# Antibody Fv designs against a Mucoromycota roadblock protein

Target, dynein light chain roadblock from Mucoromycota: MTQSEVEETIRRLSSKKNVQGVVVVNQLGLMIRSTLDASLGKQYATLMSDLVRMAKQSVTQLDAQNDLTFLRIRTKKHEIMICPEREYLMIVIQTPESS

Starting Fv, with heavy (HC) and light (LC) chains each numbered sequentially: VH: QVQLPESGPRLVKPSETLSLTCSVSGEPDDDSYYIYTWIRQHPGKGLEWIGNIDNKRSTNYSPSLKTRLTISIDTSKNQFYLRLNSATAADTAVYYCARIPYSYDSKKKTIIAEDVWGQGTTVTVSS VL: DIVMTQSPLSLPVTPGEPASISCRSSQSLVNFLDLNLLDWYLQKPGQSPQLLIYLASNRASGVPDRFSGSGSGTYFTLKISRVEAEDVGVYYCMQTLSSPWTFGQGTKVEIK

Structure prediction before any mutation:
Amino acid sequence: MTQSEVEETIRRLSSKKNVQGVVVVNQLGLMIRSTLDASLGKQYATLMSDLVRMAKQSVTQLDAQNDLTFLRIRTKKHEIMICPEREYLMIVIQTPESS
Amino acid sequence: QVQLPESGPRLVKPSETLSLTCSVSGEPDDDSYYIYTWIRQHPGKGLEWIGNIDNKRSTNYSPSLKTRLTISIDTSKNQFYLRLNSATAADTAVYYCARIPYSYDSKKKTIIAEDVWGQGTTVTVSS
Amino acid sequence: DIVMTQSPLSLPVTPGEPASISCRSSQSLVNFLDLNLLDWYLQKPGQSPQLLIYLASNRASGVPDRFSGSGSGTYFTLKISRVEAEDVGVYYCMQTLSSPWTFGQGTKVEIK
Repeated sequence: MTQSEVEETIRRLSSKKNVQGVVVVNQLGLMIRSTLDASLGKQYATLMSDLVRMAKQSVTQLDAQNDLTFLRIRTKKHEIMICPEREYLMIVIQTPESS
Repeated sequence: QVQLPESGPRLVKPSETLSLTCSVSGEPDDDSYYIYTWIRQHPGKGLEWIGNIDNKRSTNYSPSLKTRLTISIDTSKNQFYLRLNSATAADTAVYYCARIPYSYDSKKKTIIAEDVWGQGTTVTVSS
Repeated sequence: DIVMTQSPLSLPVTPGEPASISCRSSQSLVNFLDLNLLDWYLQKPGQSPQLLIYLASNRASGVPDRFSGSGSGTYFTLKISRVEAEDVGVYYCMQTLSSPWTFGQGTKVEIK
């Protein structure tokens, strides 16, 4: 995903009514974009990066030919959707959609 | 060219505070992300990480030193500092400041793996 | 703490010969986007350390191509294809995956 594709994705996601925040993290764990307050965005960046690292380790230990492509966490208050890309980690905080 | 000379007293008495300054020169005035690190090397031994501070003032400290250690930055003077309270003979070492491991160029959105080290300064803790 | 273990600790070489240094970590150094956060430094006699290899396999600017790094996860190798006299010194691996950042014990390369 190129940098311009990242910016377009952020614009599209941020326009959705159920999206409360978007945080983008680079390969080194640095938060490079955030629609949240800087402090809260950094907390998401740090905590979700560590969680993804552990999840990827688990997936690849179970099957070395597999890889994590998407992680969804549903909490009491909202959902956290995490998409690792080759150069970026996309973190989206949203309210759960009705089924 | 970026340079990181260290300065500070070379002799420190036990129980006193070890204080070092790292002066940053030649750094581009931009919004890039940098990490400034203190490393020490005891006589005849290997390298030991002490801690770091980034240019957004976020710090990390070696757990063995954390209770005595403060690392800070003064961006108006382009300096960052090491303070180690209650010095003992075990703190005798060569102290390096360094810009490691990586910088991030905010304009180009790329990782820069260009290390910069000071020349090292020997600090002796002795009565 | 992630423990970094280098082998060998002392490596006498003849100029023109290859050299190989290994580094093992007590846990995987792979981060959340599949980077191996393992760097190699050389400290020449009387000098500050200098970066040779970053992110396991990338040569730093100005580093000769006789230096190469490889490995992933918990095991990494630095190779010098033909050792030159200027390559003497102590080689360190360092991880930056988690705080505290830790170095290997160092490998002293010297001309025999």

Every structure and every statement about binding here comes from a prediction, and nothing was measured.

## CDR-L1 and CDR-H3

The first mutant had phenylalanine in place of LC Leu33, in CDR-L1, and it ranked better than the starting design. The leucine had rested on target Gln27, Pro84 and Tyr88. In a shifted pose, the ring kept Gln27 and Tyr88 and traded Pro84 for Arg86, Glu87 and Leu89, while neighbouring LC Phe32 gained a backbone hydrogen bond to target Lys56. A broad, flat side chain probably covered this loop and strand more fully. This mutant became the current lead.

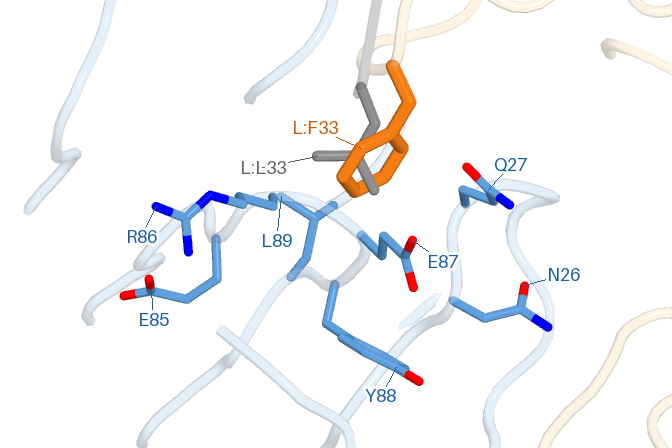
Phenylalanine (orange) in place of LC Leu33 (gray), with target residues in blue, including Gln27 and Arg86 to Leu89. In every panel, a dashed line is a polar contact in that particular model; the text goes by what most predictions agree on, which may be fewer bonds.

Arginine in place of HC Lys109, in CDR-H3, ranked about level with the current lead and was not kept. The lysine had packed on target Gln3 and formed a salt bridge with Glu7, whereas the arginine sat near the like charge of target Arg86. New hydrogen bonds from HC Thr59 and HC Asn60 to target Lys42 may have offset that change.

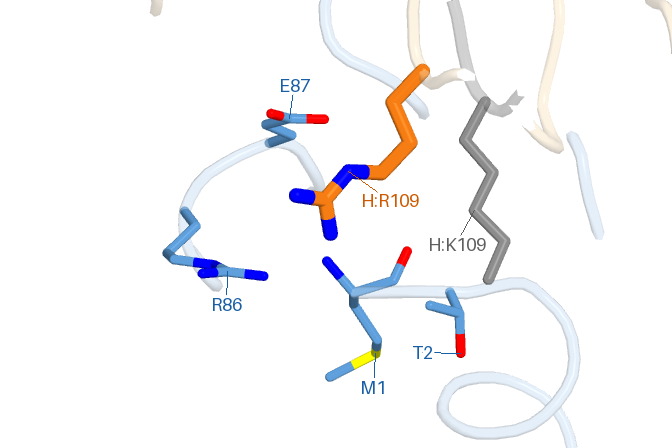
Arginine in place of HC Lys109 near target Met1, Thr2, Arg86 and Glu87, with the old binder laid onto the new pose.

With phenylalanine in place of HC Tyr104 and leucine in place of LC Phe32, the predicted effect was negative. HC 104 lost its contact with target Ile32. LC Phe32 had spanned target Val52, Arg53 and Lys56 on a helix and Pro84 and Leu89 on the strands, but the leucine reached only Ser49 and Arg53. The pose moved, and the salt bridge from LC Asp34 to target Lys56 disappeared. Either edit could have been responsible.

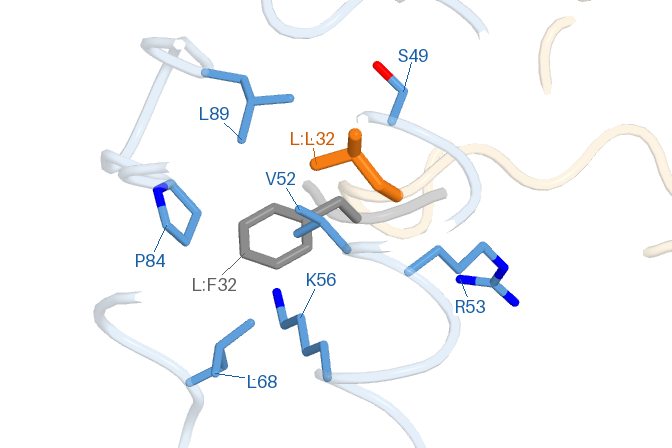
Leucine in place of LC Phe32, with target Ser49, Val52, Arg53, Lys56, Pro84 and Leu89.

## CDR-H2 and the light-chain loops

Glycine in place of HC Arg57, in CDR-H2, left the ranking essentially unchanged. Neither residue made steady contact with the target, which probably explained why so large a side chain could be removed. The edit was not carried forward.

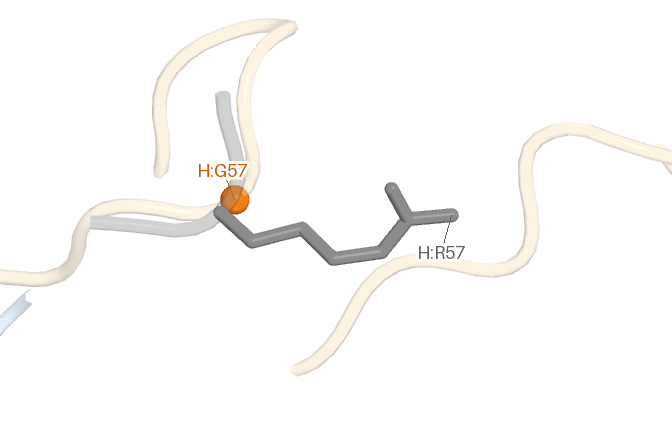
Glycine in place of HC Arg57, with the old binder laid onto the new pose and no target residue close enough to draw.

A mutant with isoleucine in place of LC Val30 and proline in place of LC Leu37 ranked worse. The valine had only grazed target Arg53, and the isoleucine grazed Arg53 and Gln57. The proline gave up a faint contact with target Leu28. These small changes did little to explain the result, although proline, which restricts the backbone and lacks an amide hydrogen, may have disturbed CDR-L1.

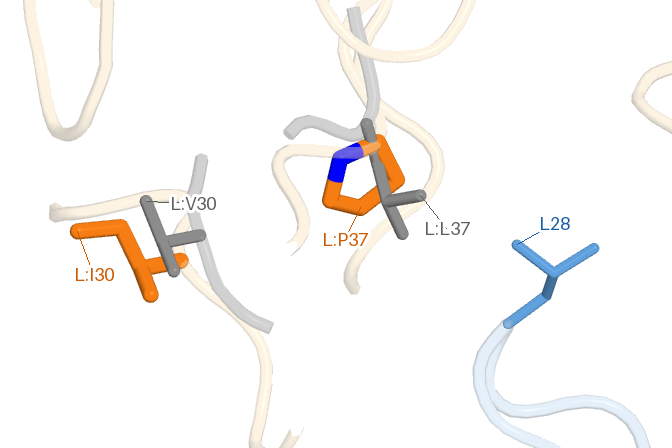
Isoleucine in place of LC Val30 and proline in place of LC Leu37, with target Leu28.

Methionine in place of LC Phe32, made alone, had a negative predicted effect. It lay along target Ser49, Val52 and Arg53 but lost Pro84, Leu89 and Lys56, including the backbone hydrogen bond. Like leucine before it, methionine was hydrophobic yet stayed on the helix, suggesting that the shape of the ring mattered for bridging helix and strands.

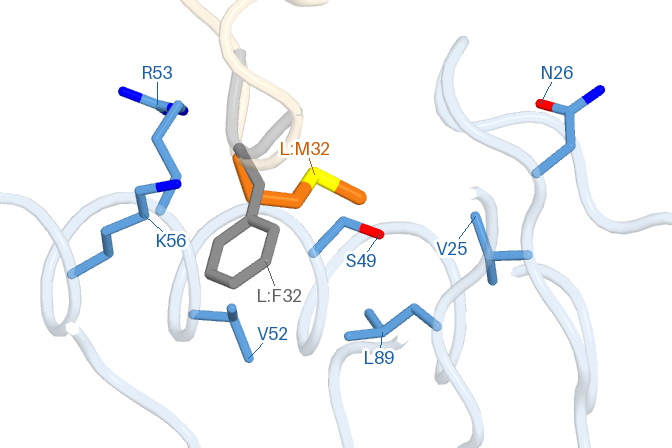
Methionine in place of LC Phe32, with target Ser49, Val52, Arg53, Lys56 and Leu89.

Tryptophan in place of LC Leu55, in CDR-L2, ranked below the current lead. Both side chains packed on target Leu28, so the extra bulk found no new partner, and HC Tyr104 lost target Ile32. The contacts offered no clearer cause.

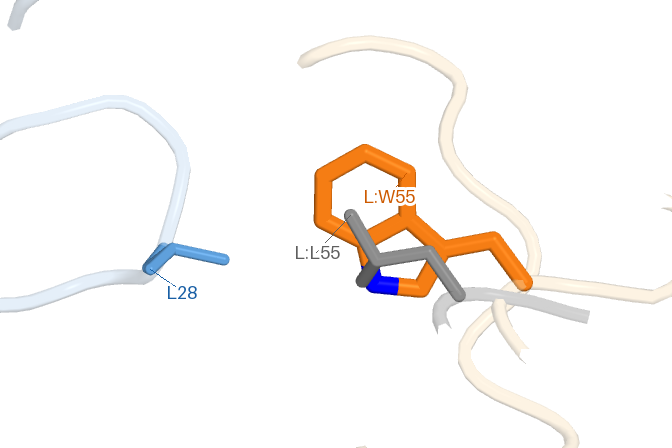
Tryptophan in place of LC Leu55, beside target Leu28.

## Around target Gln27 and Leu28

Combining leucine in place of HC Ile111 with asparagine in place of LC Phe33 gave a worse ranking. In CDR-H3, the isoleucine had covered target Asn26, Gln27 and Leu28, while the leucine kept only Leu28. The asparagine retained target Gln27 and hydrogen-bonded to the backbone of Arg86, but no longer packed on Arg86 through Leu89, and the pose shifted. The new polar contact apparently did not repay the packing lost at the two sites.

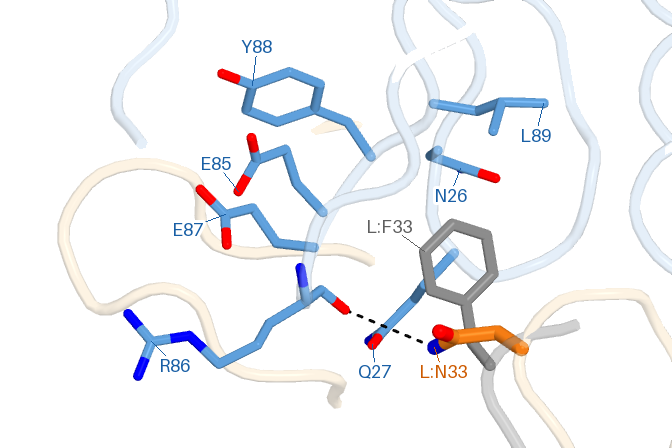
Asparagine in place of LC Phe33, with target Gln27 and Arg86 to Leu89.

For alanine in place of HC Tyr102 together with isoleucine in place of LC Leu35, the predicted effect was positive. The tyrosine had leaned on target Leu28, whereas the alanine packed on Leu30 and made a backbone hydrogen bond to Asn26. LC Ile35 kept the leucine's contact with target Gln27 and added Leu28.

The pose shifted, bringing HC Tyr33 onto target Ile32, HC Asp54 onto Leu30 and HC Asn60 into a hydrogen bond with Lys42, while HC Lys109 left Gln3. A smaller side chain may have let CDR-H3 settle closer, but neither edit was tested alone. Both were carried forward as the current lead.

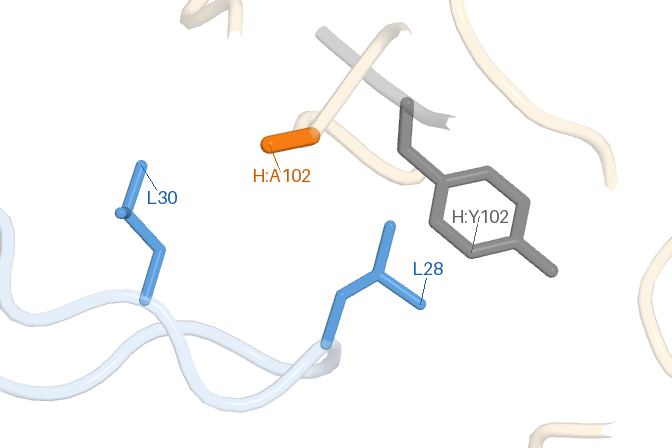
Alanine in place of HC Tyr102 near target Leu28 and Leu30, with the old binder laid onto the new pose.

Leucine in place of LC Phe33, paired with glycine in place of LC Asp34, ranked far worse than this lead. No reliable pose emerged, so the new contacts were unknown. The edits removed both the ring that had lain on target Gln27, Glu87, Tyr88 and Leu89 and the carboxylate that had paired with Lys56.

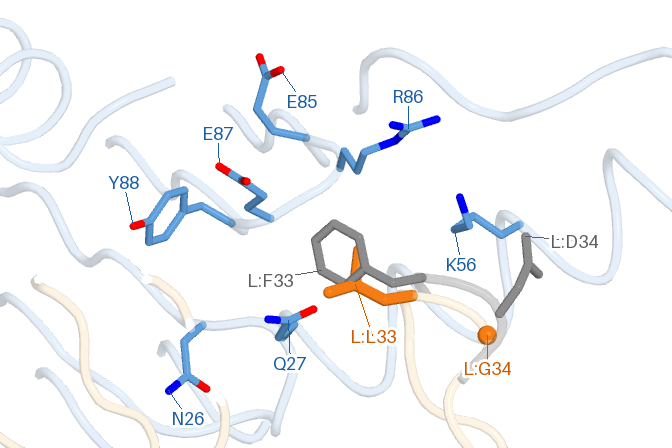
Leucine in place of LC Phe33 and glycine in place of LC Asp34, with target Gln27, Lys56, Glu87 and Tyr88.

On its own, glycine in place of LC Asp34 ranked worse. The salt bridge to target Lys56 vanished with nothing to replace it, and HC Ser106 lost its hydrogen bond to target Glu87. The charge pair therefore seemed useful, though glycine may also have loosened the loop. The drop was smaller than in the preceding mutant, implying that losing LC Phe33 had added to the damage there.

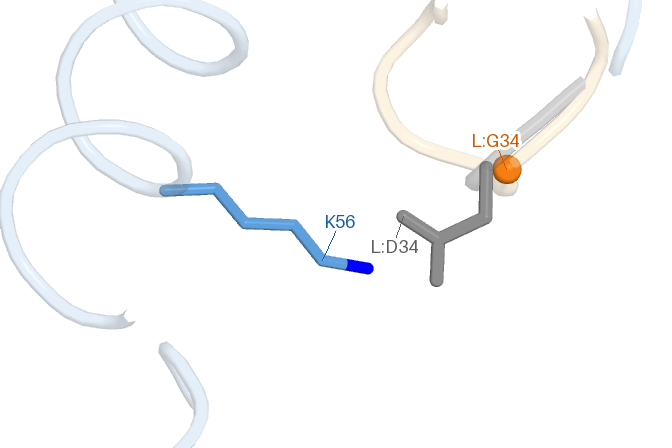
Glycine in place of LC Asp34, with target Lys56.

The predicted effect of threonine in place of LC Phe33 plus glutamine in place of LC Ile35 was strongly negative. The complex could not be modelled with confidence. Both original side chains had packed on target Gln27, with the ring extending to Tyr88 and Leu89 and the isoleucine to Leu28. Polar replacements probably suited these largely nonpolar partners poorly, though their separate effects were unknown.

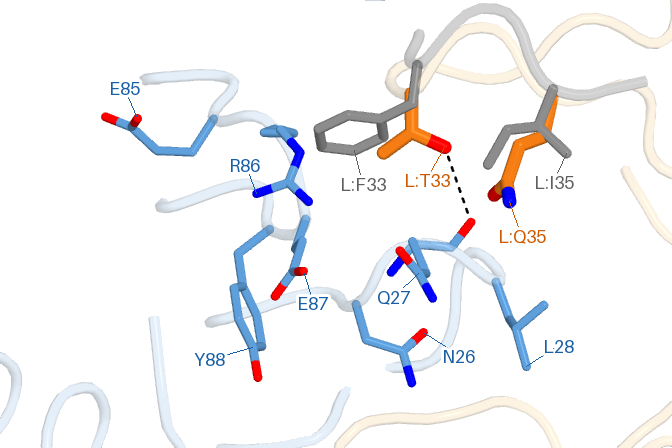
Threonine in place of LC Phe33 and glutamine in place of LC Ile35, with target Gln27, Leu28, Glu87 and Tyr88.

Leucine in place of HC Ile111, this time alone, ranked worse than the current lead. The isoleucine only brushed target Leu28 in this pose, and the leucine packed against it more fully, so the contacts did not explain the decline. Isoleucine's branching near the backbone may have helped shape CDR-H3.

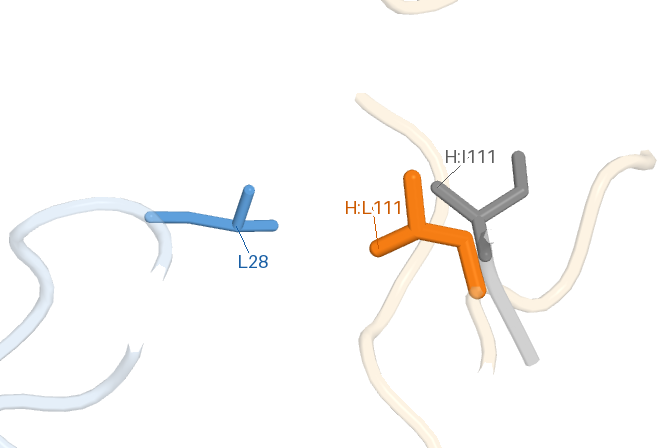
Leucine in place of HC Ile111, beside target Leu28.

## CDR-L1 and the edges of the interface

A mutant carrying isoleucine in place of LC Phe32 and phenylalanine in place of LC Leu37 ranked far worse. The isoleucine preserved the helix contacts, the backbone hydrogen bond and target Leu89, but lost Leu68 and Pro84. The new ring at LC 37 pressed on target Leu28, which the leucine had scarcely reached. As the pose shifted, HC Asp54 gained a salt bridge to target Lys42, but the heavy-chain contacts gained along with HC Ala102 and LC Ile35 were lost. Reduced reach at LC 32, crowding at LC 37 or both could have been the cause.

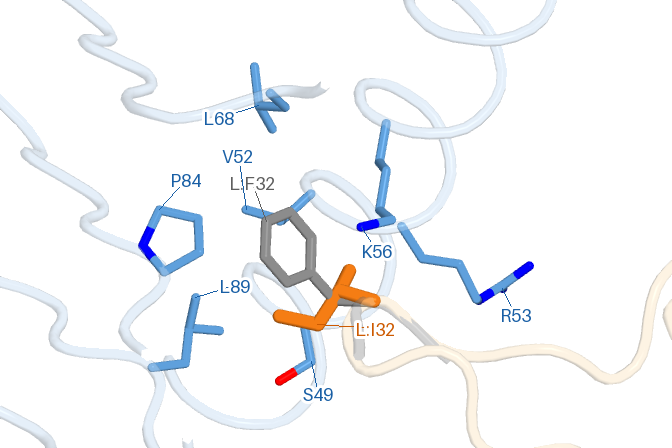
Isoleucine in place of LC Phe32, with target Val52, Arg53, Lys56, Leu68, Pro84 and Leu89.

Serine in place of HC Asp31, in CDR-H1, and serine in place of LC Leu97, in CDR-L3, together had a negative predicted effect. The aspartate had skimmed target Met1, Thr2 and Gln3, and the leucine had packed on Arg53. Neither serine made steady contact, probably being too short, and the hydrogen bonds from HC Ala102 to target Asn26 and from HC Asn60 to Lys42 were lost. The share of each edit was unresolved.

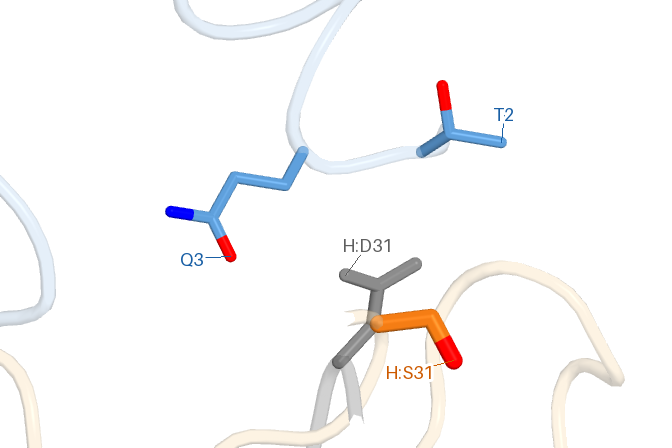
Serine in place of HC Asp31, with target Thr2 and Gln3.

Proline in place of LC Phe33 ranked far below the current lead and yielded no trustworthy pose. It removed the ring that had covered target Gln27 and Glu87 to Leu89. It also constrained the backbone between LC Phe32 and LC Asp34, which may have disrupted their contacts too.

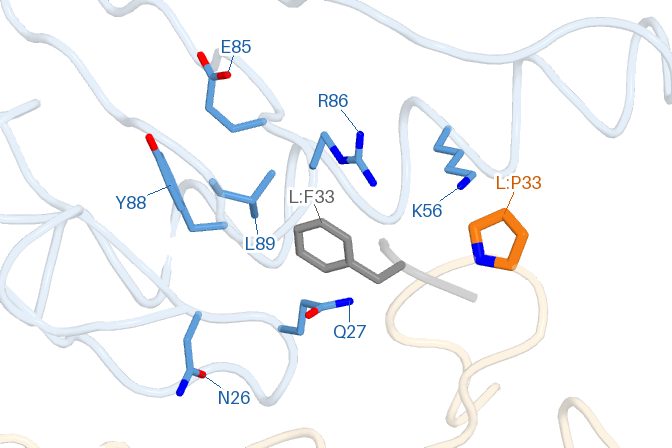
Proline in place of LC Phe33, laid onto the earlier design's pose, with target Gln27, Lys56, Arg86, Tyr88 and Leu89.

## The resulting design

The best design overall had phenylalanine in place of LC Leu33, alanine in place of HC Tyr102 and isoleucine in place of LC Leu35. It ranked far better than the start, with a moderately confident predicted interface.

Its sequence: VH: QVQLPESGPRLVKPSETLSLTCSVSGEPDDDSYYIYTWIRQHPGKGLEWIGNIDNKRSTNYSPSLKTRLTISIDTSKNQFYLRLNSATAADTAVYYCARIPASYDSKKKTIIAEDVWGQGTTVTVSS VL: DIVMTQSPLSLPVTPGEPASISCRSSQSLVNFFDINLLDWYLQKPGQSPQLLIYLASNRASGVPDRFSGSGSGTYFTLKISRVEAEDVGVYYCMQTLSSPWTFGQGTKVEIK

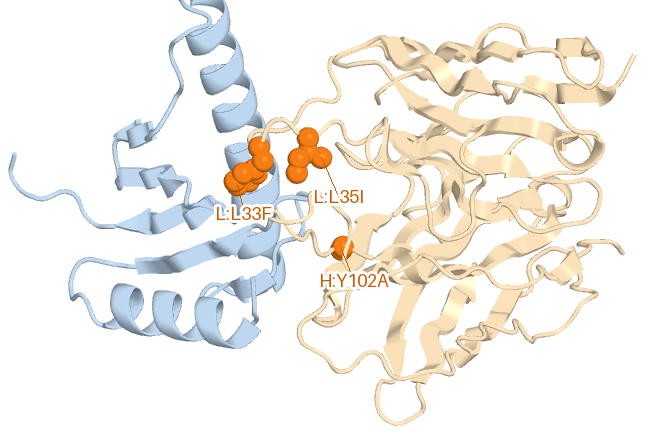
The whole final complex, with the target in pale blue, the binder in pale orange and side chains that differ from the start as orange spheres.

## What the target wants

The predictions favored an interface carried largely by CDR-L1. Phenylalanine at LC 32 bridged target Val52, Arg53 and Lys56 to Leu68, Pro84 and Leu89. Phenylalanine at LC 33 covered target Gln27 and Glu87 to Leu89, and aspartate at LC 34 paired with Lys56.

Around target Asn26 to Leu30, they favored compact nonpolar side chains: alanine at HC 102 with isoleucine at LC 35, supported only as a pair, plus isoleucine at HC 111 and leucine at LC 55. Target Lys42 and Glu87 offered hydrogen bonds to the heavy chain, while the edits at HC 57 and HC 109 made little difference.

The predictions disfavored nonaromatic residues at LC 32 or LC 33, glycine at LC 34 and tryptophan at LC 55. Proline or phenylalanine at LC 37, glutamine at LC 35 and serine at HC 31 or LC 97 also warranted caution, although each appeared only alongside another edit.